# Shaping a nanobody against an archaeal protease

The target was the nickel-type superoxide dismutase maturation protease from Archaea.

Target sequence: MSEDSGDTCLVRINGDSMWPTLRDGDEVECDLGAYEKAPPKVGEIVLSIHPLKSSVRVVKRVTRMNEKGQAILEGDNPDPLATTDSHAFGPVSIHLILGRIVTLDEE

Starting nanobody, numbered sequentially along the chain: QVQLQESGGGLVQAGGSLRLSCAASGNIFRIVIMGWYRQAPGKEREFVASINSNGYTDYADSVKGRFTISRDNAKNTVYLQMNSLKPEDTAVYYCAVIVLEDRYGPNIYEYWGQGTQVTVSS

Backbone model:
């Protein structure tokens, strides 16, 4: 059951980096208020601004938080050609993380 | 379209303070990041500070402890309080915002202000 309106948006997934968890063309809810009181946790899927391309958004999983409090973002797809993530663009500062992708498994 | 209105620049003596403001208006569902950049003559534009809609901030190392970014979400306005100003802070300061214009399938859009001159004299 989603939270009340005003703090969600609908995100269309482009590409295969989160396969098989999220597939190209999927539409998923993003809770833009998820991190108002606490930062992202390891295991969560987030909507973020690309740290090197401010007009580009990415959807990736937080796999680790480093000692500076930055998130390591990685795609779920095991094919290395399908994934451009923190191996390519480095750790992501929390101020670039916009919200949490809501999946059915989170009930 | 989104419009940005910057204010608060000017001439100040070293050690002084200024407060920059930038108000955003237009077709906006959510302003997800607001920030400040600066460009000194002959140099590339550089990041100064940003704040997201959840209140998380980031600062360039050169301004940490001297500059404070804040935002008023009700007014769609970001502020930059600049204390202990130095001549090397002299630059044109640009407001930038990243917005979602729609709730459904939103692309993100980046908008820039026209810039405001800050000059710090010795």
């Amino acid at each position: 059951m989603s939270e009340d309106s005003g703090d969600t948006c609908l995100v269309r997934i482009n590409g295969d980096s989160m396969w098989p968890t999220l597939r190209d063309g999927d539409e998923v809810e993003c809770d833009l208020g998820a991190y108002e009181k606490a930062p992202p946790k390891v295991g969560e899927i987030v909507l973020s601004i690309h740290p090197l391309k401010s007009s580009v958004r990415v959807v990736k999983r937080v796999t680790r938080m480093n000692e500076k409090g930055q998130a390591i973002l990685e795609g779920d797809n095991p094919d290395p050609l399908a994934t451009t993530d923190s191996h390519a663009f480095g750790p992501v500062s929390i101020h670039l993380i916009l919200g949490r992708i809501v999946t059915l498994d989170e009930e | 379209q989104v419009q940005l209105q910057e204010s608060g620049g000017g001439l100040v003596q070293a050690g002084g303070s200024l407060r920059l403001s930038c108000a955003a208006s237009g077709n906006i569902f959510r302003i997800v990041i607001m920030g400040w950049y600066r460009q000194a003559p002959g140099k590339e534009r550089e990041f100064v500070a940003s704040i997201n809609s959840n209140g998380y901030t980031d600062y360039a190392d050169s301004v940490k402890g001297r500059f404070t970014i804040s935002r008023d979400n009700a007014k769609n306005t970001v502020y930059l309080q600049m204390n202990s100003l130095k001549p090397e802070d002299t630059a044109v300061y640009y407001c930038a915002v990243i917005v979602l214009e729609d709730r459904y399938g939103p692309n993100i859009y980046e908008y820039w202000g026209q810039g405001t001159q800050v000059t710090v004299s010795s």

All structures and binding outcomes here were computed, and none was measured.

## 1. Pro106Ala + Ile108Leu

In the nanobody's CDR3 loop, Pro106 rested against target Cys9, and Ile108 against target Ile49, Ser55, Val56 and Arg57. The variant was a better predicted binder and became the working design.

Ala106 touched target Val11 and formed a backbone hydrogen bond with target Leu10, while Leu108 kept the Ser55 and Arg57 contacts. Alanine's backbone NH, which proline lacks, may have helped, though neither mutation was tested alone.

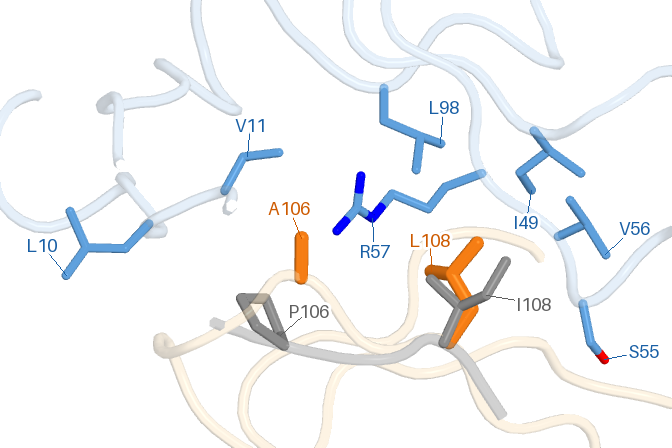
Pro106Ala and Ile108Leu near target Leu10, Val11 and Arg57, with old side chains gray, new ones orange and target residues blue. These views use one predicted model apiece and draw its polar contacts as dashes; the text follows the consensus of the predictions, so the two can differ.

## 2. Arg30Ser + Asp58Ala + Asn107Glu

Arg30 in CDR1 formed a salt bridge with target Asp7 and touched target Leu32. Asp58 in CDR2 met target His95, and Asn107 in CDR3 had no steady partner. Predicted binding was weaker than for the working design.

Ser30 only grazed Leu32, Ala58 still met His95, and Glu107 stayed unengaged. The lost salt bridge probably outweighed new hydrogen bonds from binder Asn54.

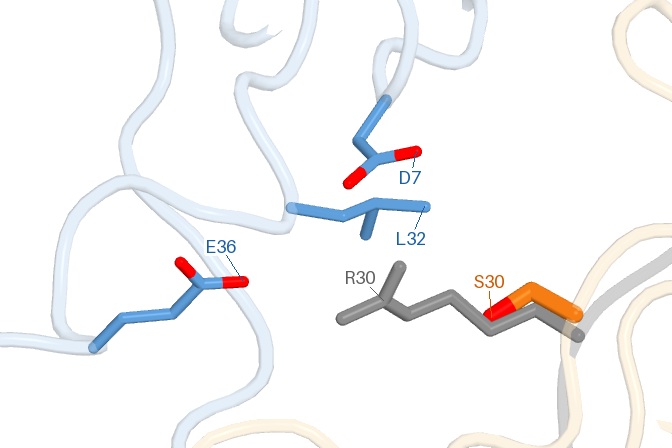
Arg30Ser beside target Asp7, Leu32 and Glu36.

## 3. Val32Ile + Tyr56Lys + Leu100Ala + Arg103Gly

Tyr56 in CDR2 lay among target Tyr35, Pro39, Ile94 and His95, hydrogen-bonding to Tyr35's backbone. Val32 and Leu100 touched target Leu98 and Leu32, respectively, and Arg103 ran along target Thr8 to Leu10.

The mutations were predicted to diminish binding sharply. The nanobody could not be placed reliably, so blaming the lost aromatic ring or the trimmed CDR3 side chains would be guesswork.

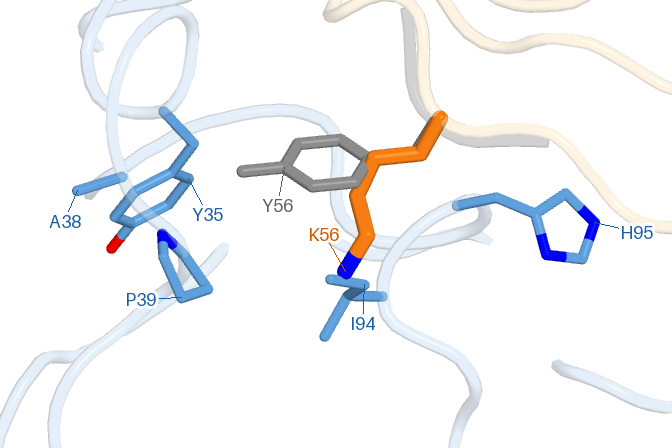
Tyr56Lys overlaid on the earlier design's pose, near target Tyr35, Pro39 and His95.

## 4. Val32Leu + Asn52Trp + Asp58Leu

Val32 in CDR1 contacted target Leu98. Asn52 and Asp58 in CDR2 both touched target His95, with Asn52 hydrogen-bonding to its backbone. This was a much poorer predicted binder.

No dependable binding geometry emerged. One possibility is that tryptophan was too bulky for a site where a small amide had reached the target's backbone.

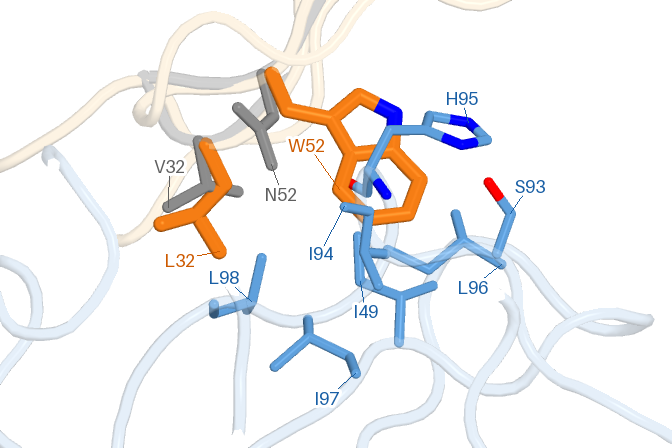
Asn52Trp and Val32Leu overlaid on the earlier design's pose, near target His95 and Leu98.

## 5. Tyr56Phe + Asp58Ser

This variant removed the hydroxyl from Tyr56, which bonded to the backbone of target Tyr35, and shortened Asp58 beside target His95. Predicted binding weakened.

Phe56 preserved the ring contacts but lost the hydrogen bond, while Ser58 still touched His95. That suggested the tyrosine supplied more than a hydrophobic surface.

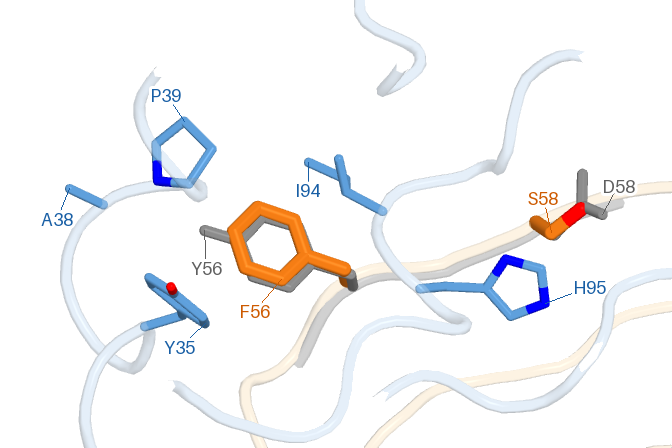
Tyr56Phe and Asp58Ser beside target Tyr35, Pro39 and His95.

## 6. Asn54Leu + Tyr56Ile + Leu100Ala + Glu110Arg

Asn54 lay against target Tyr35 and Glu36, next to binder Tyr56's niche. In CDR3, Leu100 touched target Leu32, and Glu110 hydrogen-bonded to target Ser54 and Ser55. Predicted binding was far weaker.

The modelled complex was too uncertain to interpret, although replacing several hydrogen-bonding side chains at once was a plausible cause.

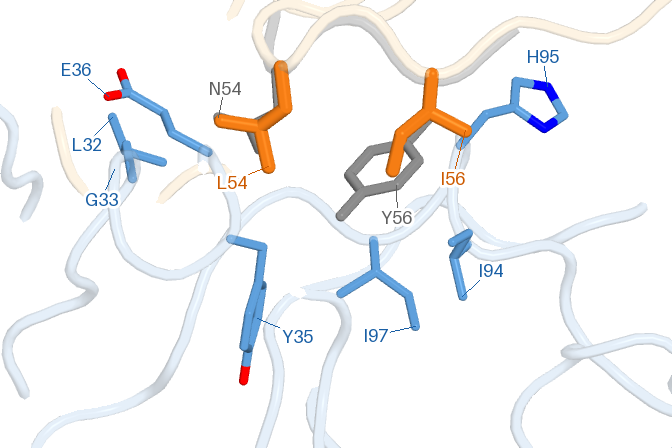
Tyr56Ile and Asn54Leu overlaid on the earlier design's pose, near target Tyr35, Glu36 and His95.

## 7. Asp58Ala + Gly105Ile

Asp58 contacted target His95, and Gly105 in CDR3 paired backbone to backbone with target Leu10. Predicted binding was essentially unchanged, so the working design stayed.

Both contacts survived, and Ile105 added packing against target Leu10 and Glu27. Gains and losses elsewhere may have cancelled out. Position 58 apparently did not need its charge.

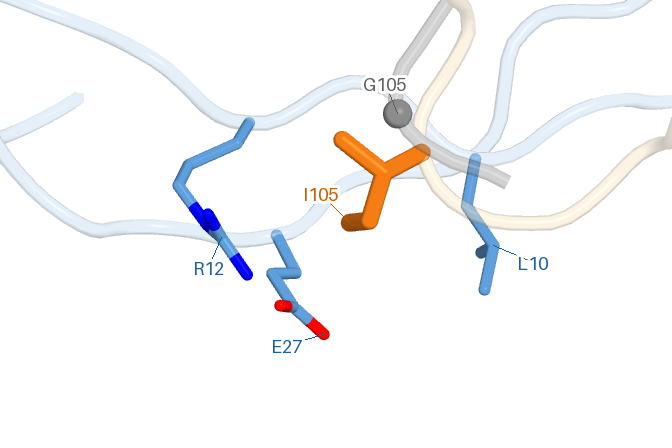
Gly105Ile beside target Leu10, Arg12 and Glu27.

## 8. Ile28Val + Leu100Ile + Glu101Leu + Gly105Ile

Ile28 and Glu101 had no consistent partners. Leu100 touched target Leu32, and Gly105 bonded to target Leu10. Together, the mutations were predicted to boost binding, and all were carried forward.

Ile100 stayed on Leu32, while Ile105 only brushed Leu10. Binder Ala106 traded target Val11 for Cys9 and gained a backbone hydrogen bond to target Arg57. The loop may have settled more favorably, but no single mutation could be credited.

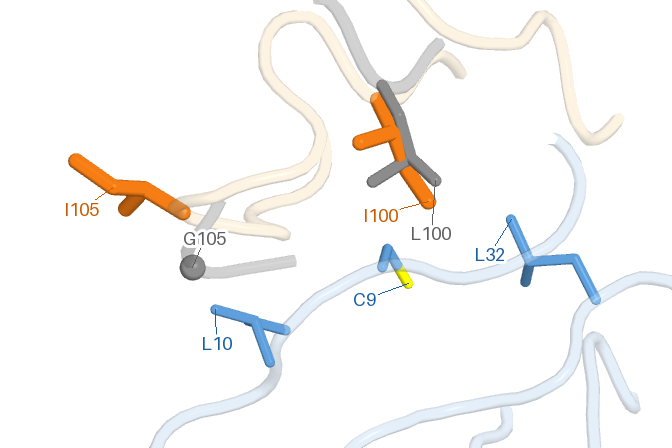
Leu100Ile and Gly105Ile beside target Cys9, Leu10 and Leu32.

## 9. Arg30Ser + Tyr104Leu

Arg30 now bonded to the backbone of target Gly6 besides engaging Asp7 and Leu32. Tyr104 in CDR3 skimmed target Leu10. The result was a poorer predicted binder.

Leu104 sat more firmly on Leu10, but Ser30 lost arginine's polar contacts, and binder Ala106 lost its hydrogen bonds as Ile105 took over the pairing with Leu10. Either loss could have contributed.

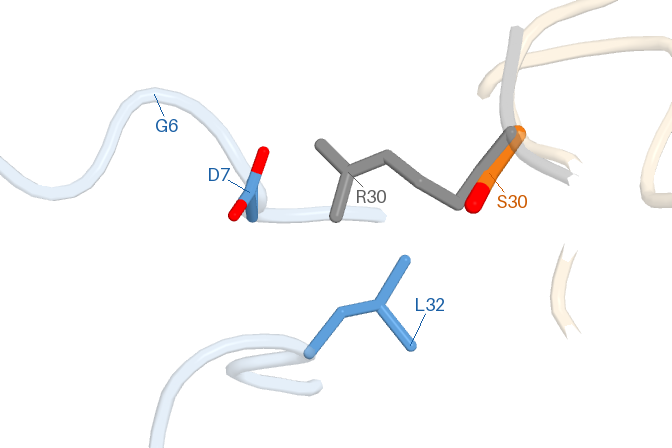
Arg30Ser beside target Gly6, Asp7 and Leu32.

## 10. Arg30Ser + Val99Ala + Tyr104Leu + Asn107Asp

The same mutations near target Asp7 and Leu10 returned with changes at Val99, which had no stable contact, and Asn107, which grazed target Arg57. Predicted binding roughly matched the working design, which was retained.

Asp107 formed a salt bridge with Arg57, possibly compensating for the one that Ser30 again gave up.

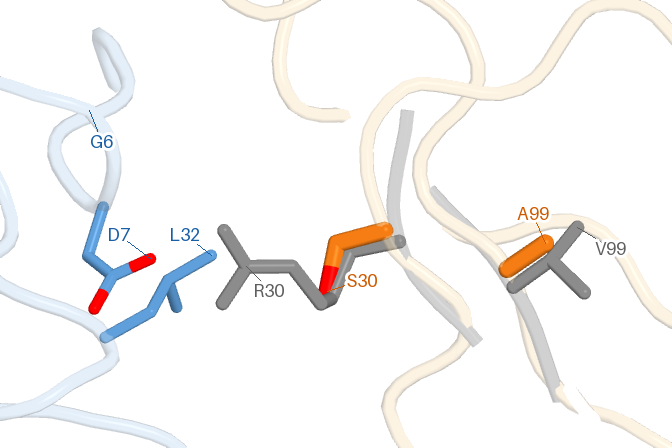
Arg30Ser and Val99Ala, shown with target Gly6, Asp7 and Leu32.

## 11. Ile33Leu + Ser53Lys + Asp58Ala

Ile33 in CDR1 touched target Ile49 and His95. In CDR2, Asp58 also met His95, while Ser53 had no regular partner. Predicted binding was stronger, and this became the working design.

Lys53 formed salt bridges with target Asp7 and Glu36. Leu33 kept Ile49, Ala58 kept His95, and binder Asn52 gained a hydrogen bond to target Ile94's backbone. A long, positive side chain reaching acidic neighbors was an appealing explanation, though its effect was not isolated.

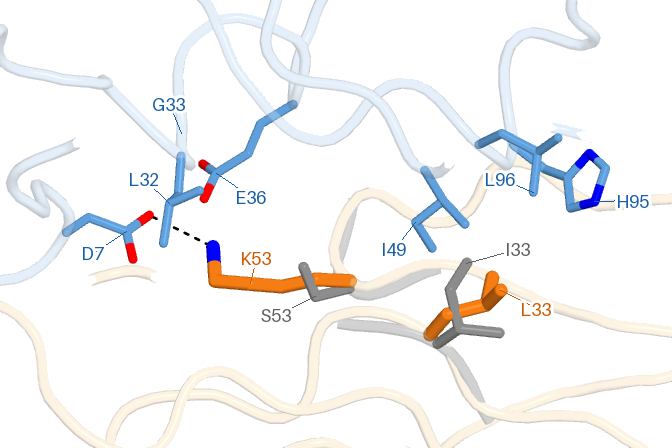
Ile33Leu and Ser53Lys near target Asp7, Glu36 and Ile49.

## 12. Asn52Phe + Lys53Asp + Ile98Met

Asn52 bonded to the target backbone at Ile94, His95 and Ile97. Lys53 bridged target Asp7 and Glu36, and Ile98 in CDR3 touched target Ile49 and Ser54. The variant was a far poorer predicted binder.

It had no trustworthy placement. Phenylalanine cannot reproduce the amide's hydrogen bonds, and aspartate may have been repelled by the acidic patch.

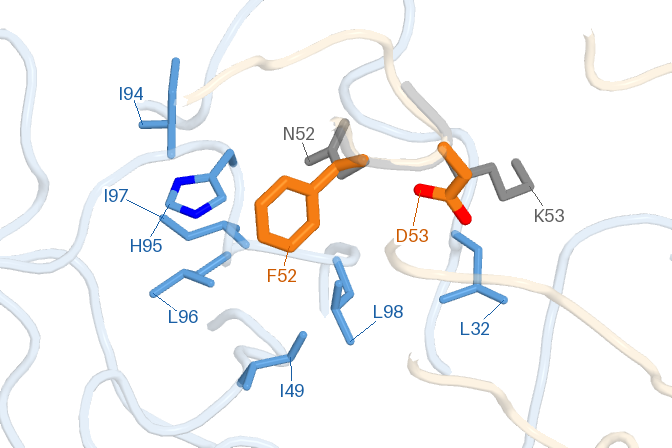
Asn52Phe and Lys53Asp overlaid on the earlier design's pose, near target Ile94, His95 and Ile97.

## 13. Lys53Tyr + Ala106Leu

Lys53 paired with target Asp7 and Glu36, while Ala106 touched target Cys9 and bonded to Leu10 and Arg57. Predicted binding held about level, and neither mutation was kept.

Tyr53 found no lasting partner. Leu106 lost the Leu10 bond but reached target Leu47. Either the added packing offset the losses, or the lysine's salt bridges mattered less than they seemed to.

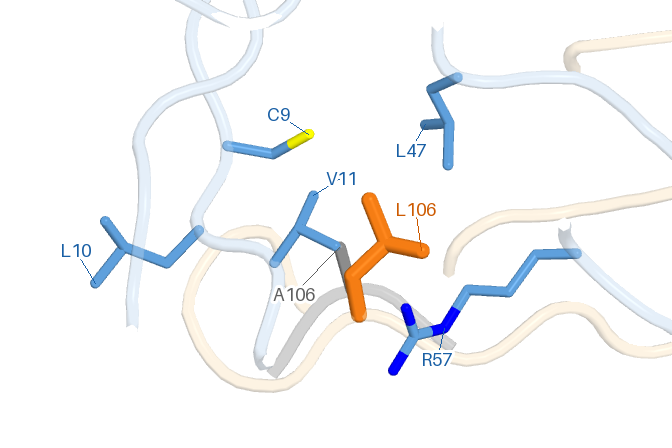
Ala106Leu beside target Cys9, Leu47 and Arg57.

## 14. Arg30Lys + Tyr56Val + Tyr104Phe + Leu108Asp

Arg30 engaged target Asp7, Tyr56 bonded to the backbone of target Tyr35 and Ala38, and Tyr104 touched target Leu10. Leu108 lay against target Ile49, Ser55, Arg57 and Leu98. Predicted binding became much weaker.

The new contacts could not be established. Losing the ring at 56 and putting a charge against a partly hydrophobic patch at 108 were both reasonable suspects.

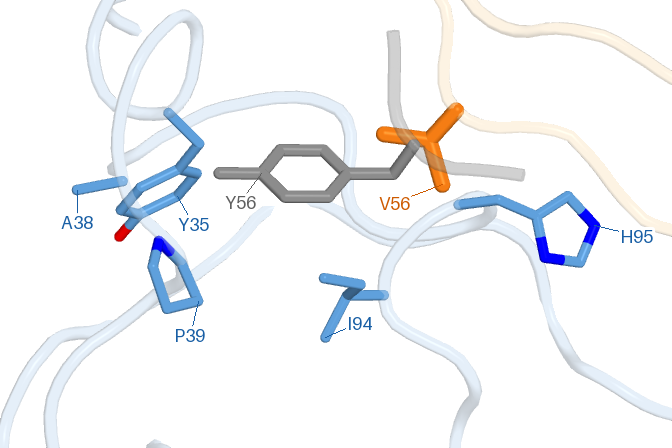
Tyr56Val near target Tyr35, Ala38 and His95.

## 15. Arg103Leu + Ile105Val + Leu108Met + Glu110His

Along CDR3, Arg103 bonded to target Thr8 and Leu10 and touched Cys9, while Ile105 brushed Leu10. Leu108 covered the patch around target Ile49, and Glu110 bonded to target Ser54. The set was predicted to diminish binding greatly.

Leu103 retained only the backbone pairing with Leu10, Val105 remained peripheral, and Met108 lost target Ser55 and Leu98. His110 still bonded to Ser54, but binder Tyr56 also loosened, so the damage was probably cumulative.

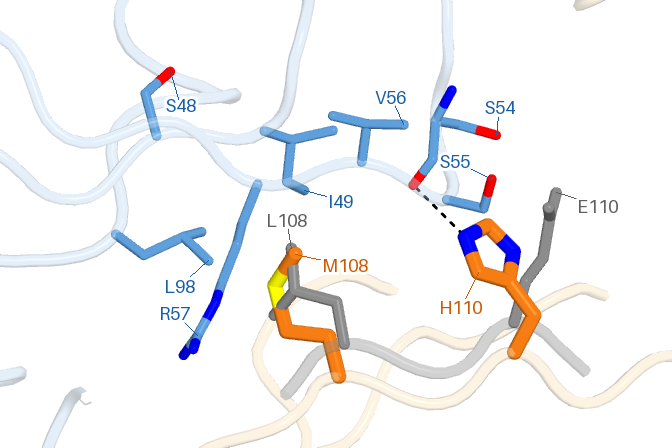
Leu108Met and Glu110His near target Ile49, Ser54 and Arg57.

## 16. Asn52Thr + Ala106Val + Asn107Tyr

Asn52 held the backbone around target His95, Ala106 engaged target Cys9, Leu10 and Arg57, and Asn107 lightly touched Arg57. A much poorer predicted binder resulted, with no convincing docked arrangement.

Threonine may have been too short to replace asparagine's bonds. Size alone at 106 was a less likely cause, since leucine had been accommodated there.

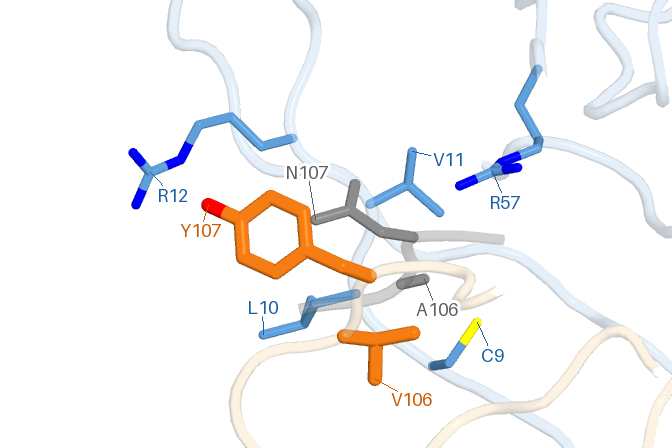
Ala106Val and Asn107Tyr overlaid on the earlier design's pose, near target Cys9, Leu10 and Arg57.

## 17. Thr57Ser + Tyr104Ile + Ala106Phe + Leu108Gln

Thr57 grazed target His95, Tyr104 and Ala106 both met target Leu10, and Leu108 spanned the patch containing target Ile49 and Leu98. Predicted binding weakened severely.

Ser57 and Ile104 made only glancing contacts. Phe106 added packing on target Val11 and Leu47 but lost its bond to Arg57. Gln108 left the patch to bond with target Ser54, and binder Ile98 lost its packing too. Uncovering that hydrophobic surface probably cost more than phenylalanine added.

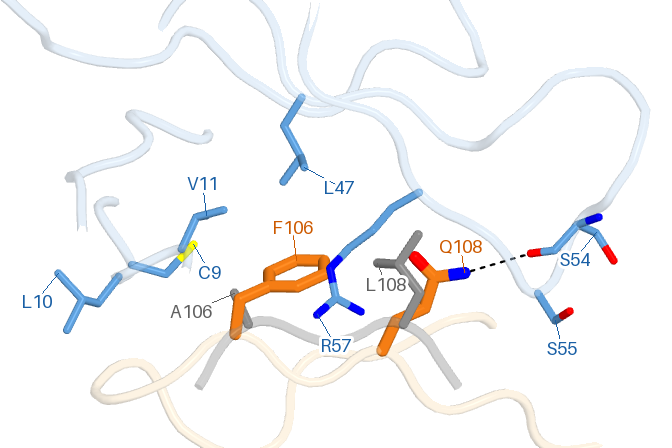
Leu108Gln and Ala106Phe near target Val11, Leu47, Ser54 and Arg57.

## 18. Ser50Asn + Asn52Leu + Asn54Arg

In CDR2, Ser50 hydrogen-bonded to target His95 and Asn52 to the surrounding backbone. Asn54 bonded to target Leu32's backbone and touched Tyr35 and Glu36. This combination was predicted to diminish binding steeply.

Asn50 disengaged, Leu52 merely rested on His95, and Arg54 bonded to Tyr35's backbone. Binder Tyr56 lost its own bond there, and Lys53 lost its salt bridges. The loop's polar network seemed to depend on its small side chains.

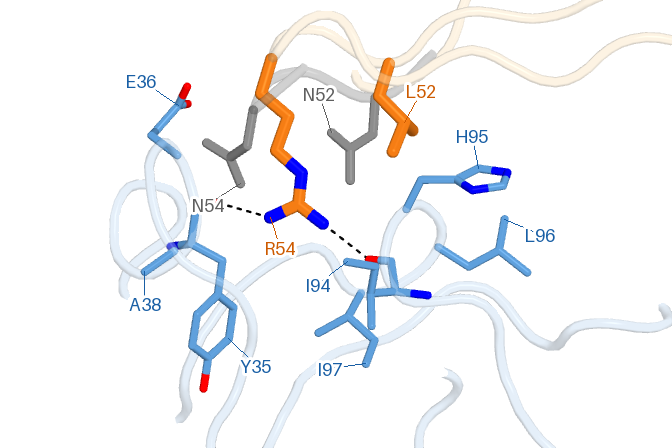
Asn54Arg and Asn52Leu near target Tyr35, Glu36 and His95.

## The final design

Variant 11 was the best overall, and a far better predicted binder than the starting nanobody. It carried Ile28Val + Ile33Leu + Ser53Lys + Asp58Ala + Leu100Ile + Glu101Leu + Gly105Ile + Pro106Ala + Ile108Leu, and its interface was modelled with confidence.

Final sequence: QVQLQESGGGLVQAGGSLRLSCAASGNVFRIVLMGWYRQAPGKEREFVASINKNGYTAYADSVKGRFTISRDNAKNTVYLQMNSLKPEDTAVYYCAVIVILDRYIANLYEYWGQGTQVTVSS

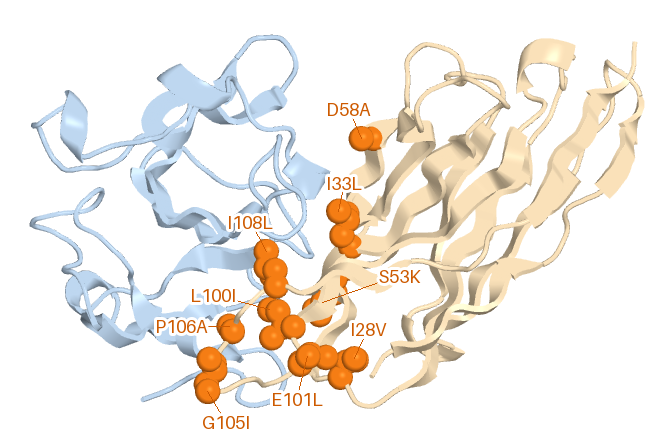
The final complex, with the target pale blue, the binder pale orange and side chains that differ from the start as orange spheres.

## What this target wants from a binder

In CDR2, the predictions favor side chains that hydrogen-bond to the target's backbone: compact Asn52 near target His95, and Tyr56, with both ring and hydroxyl, near target Tyr35. Every variant that replaced either was a poorer predicted binder, though always alongside other mutations. Small, polar Ser50 and Asn54 complete this network, while alanine suffices at 58.

Near target Asp7 and Glu36, the predictions favor positive charge from Arg30 and Lys53, although each could be lost without a net penalty when other contacts appeared.

In CDR3, they favor backbone pairing with target Leu10 through Arg103 and Ala106. They also favor hydrophobic cover over target Ile49 and Leu98, supplied by Ile98 and Leu108 with help from CDR1's Val32 and Leu33.

The predictions argue against bulky residues at binder position 52, nonaromatic ones at 56, and polar or charged ones at 108.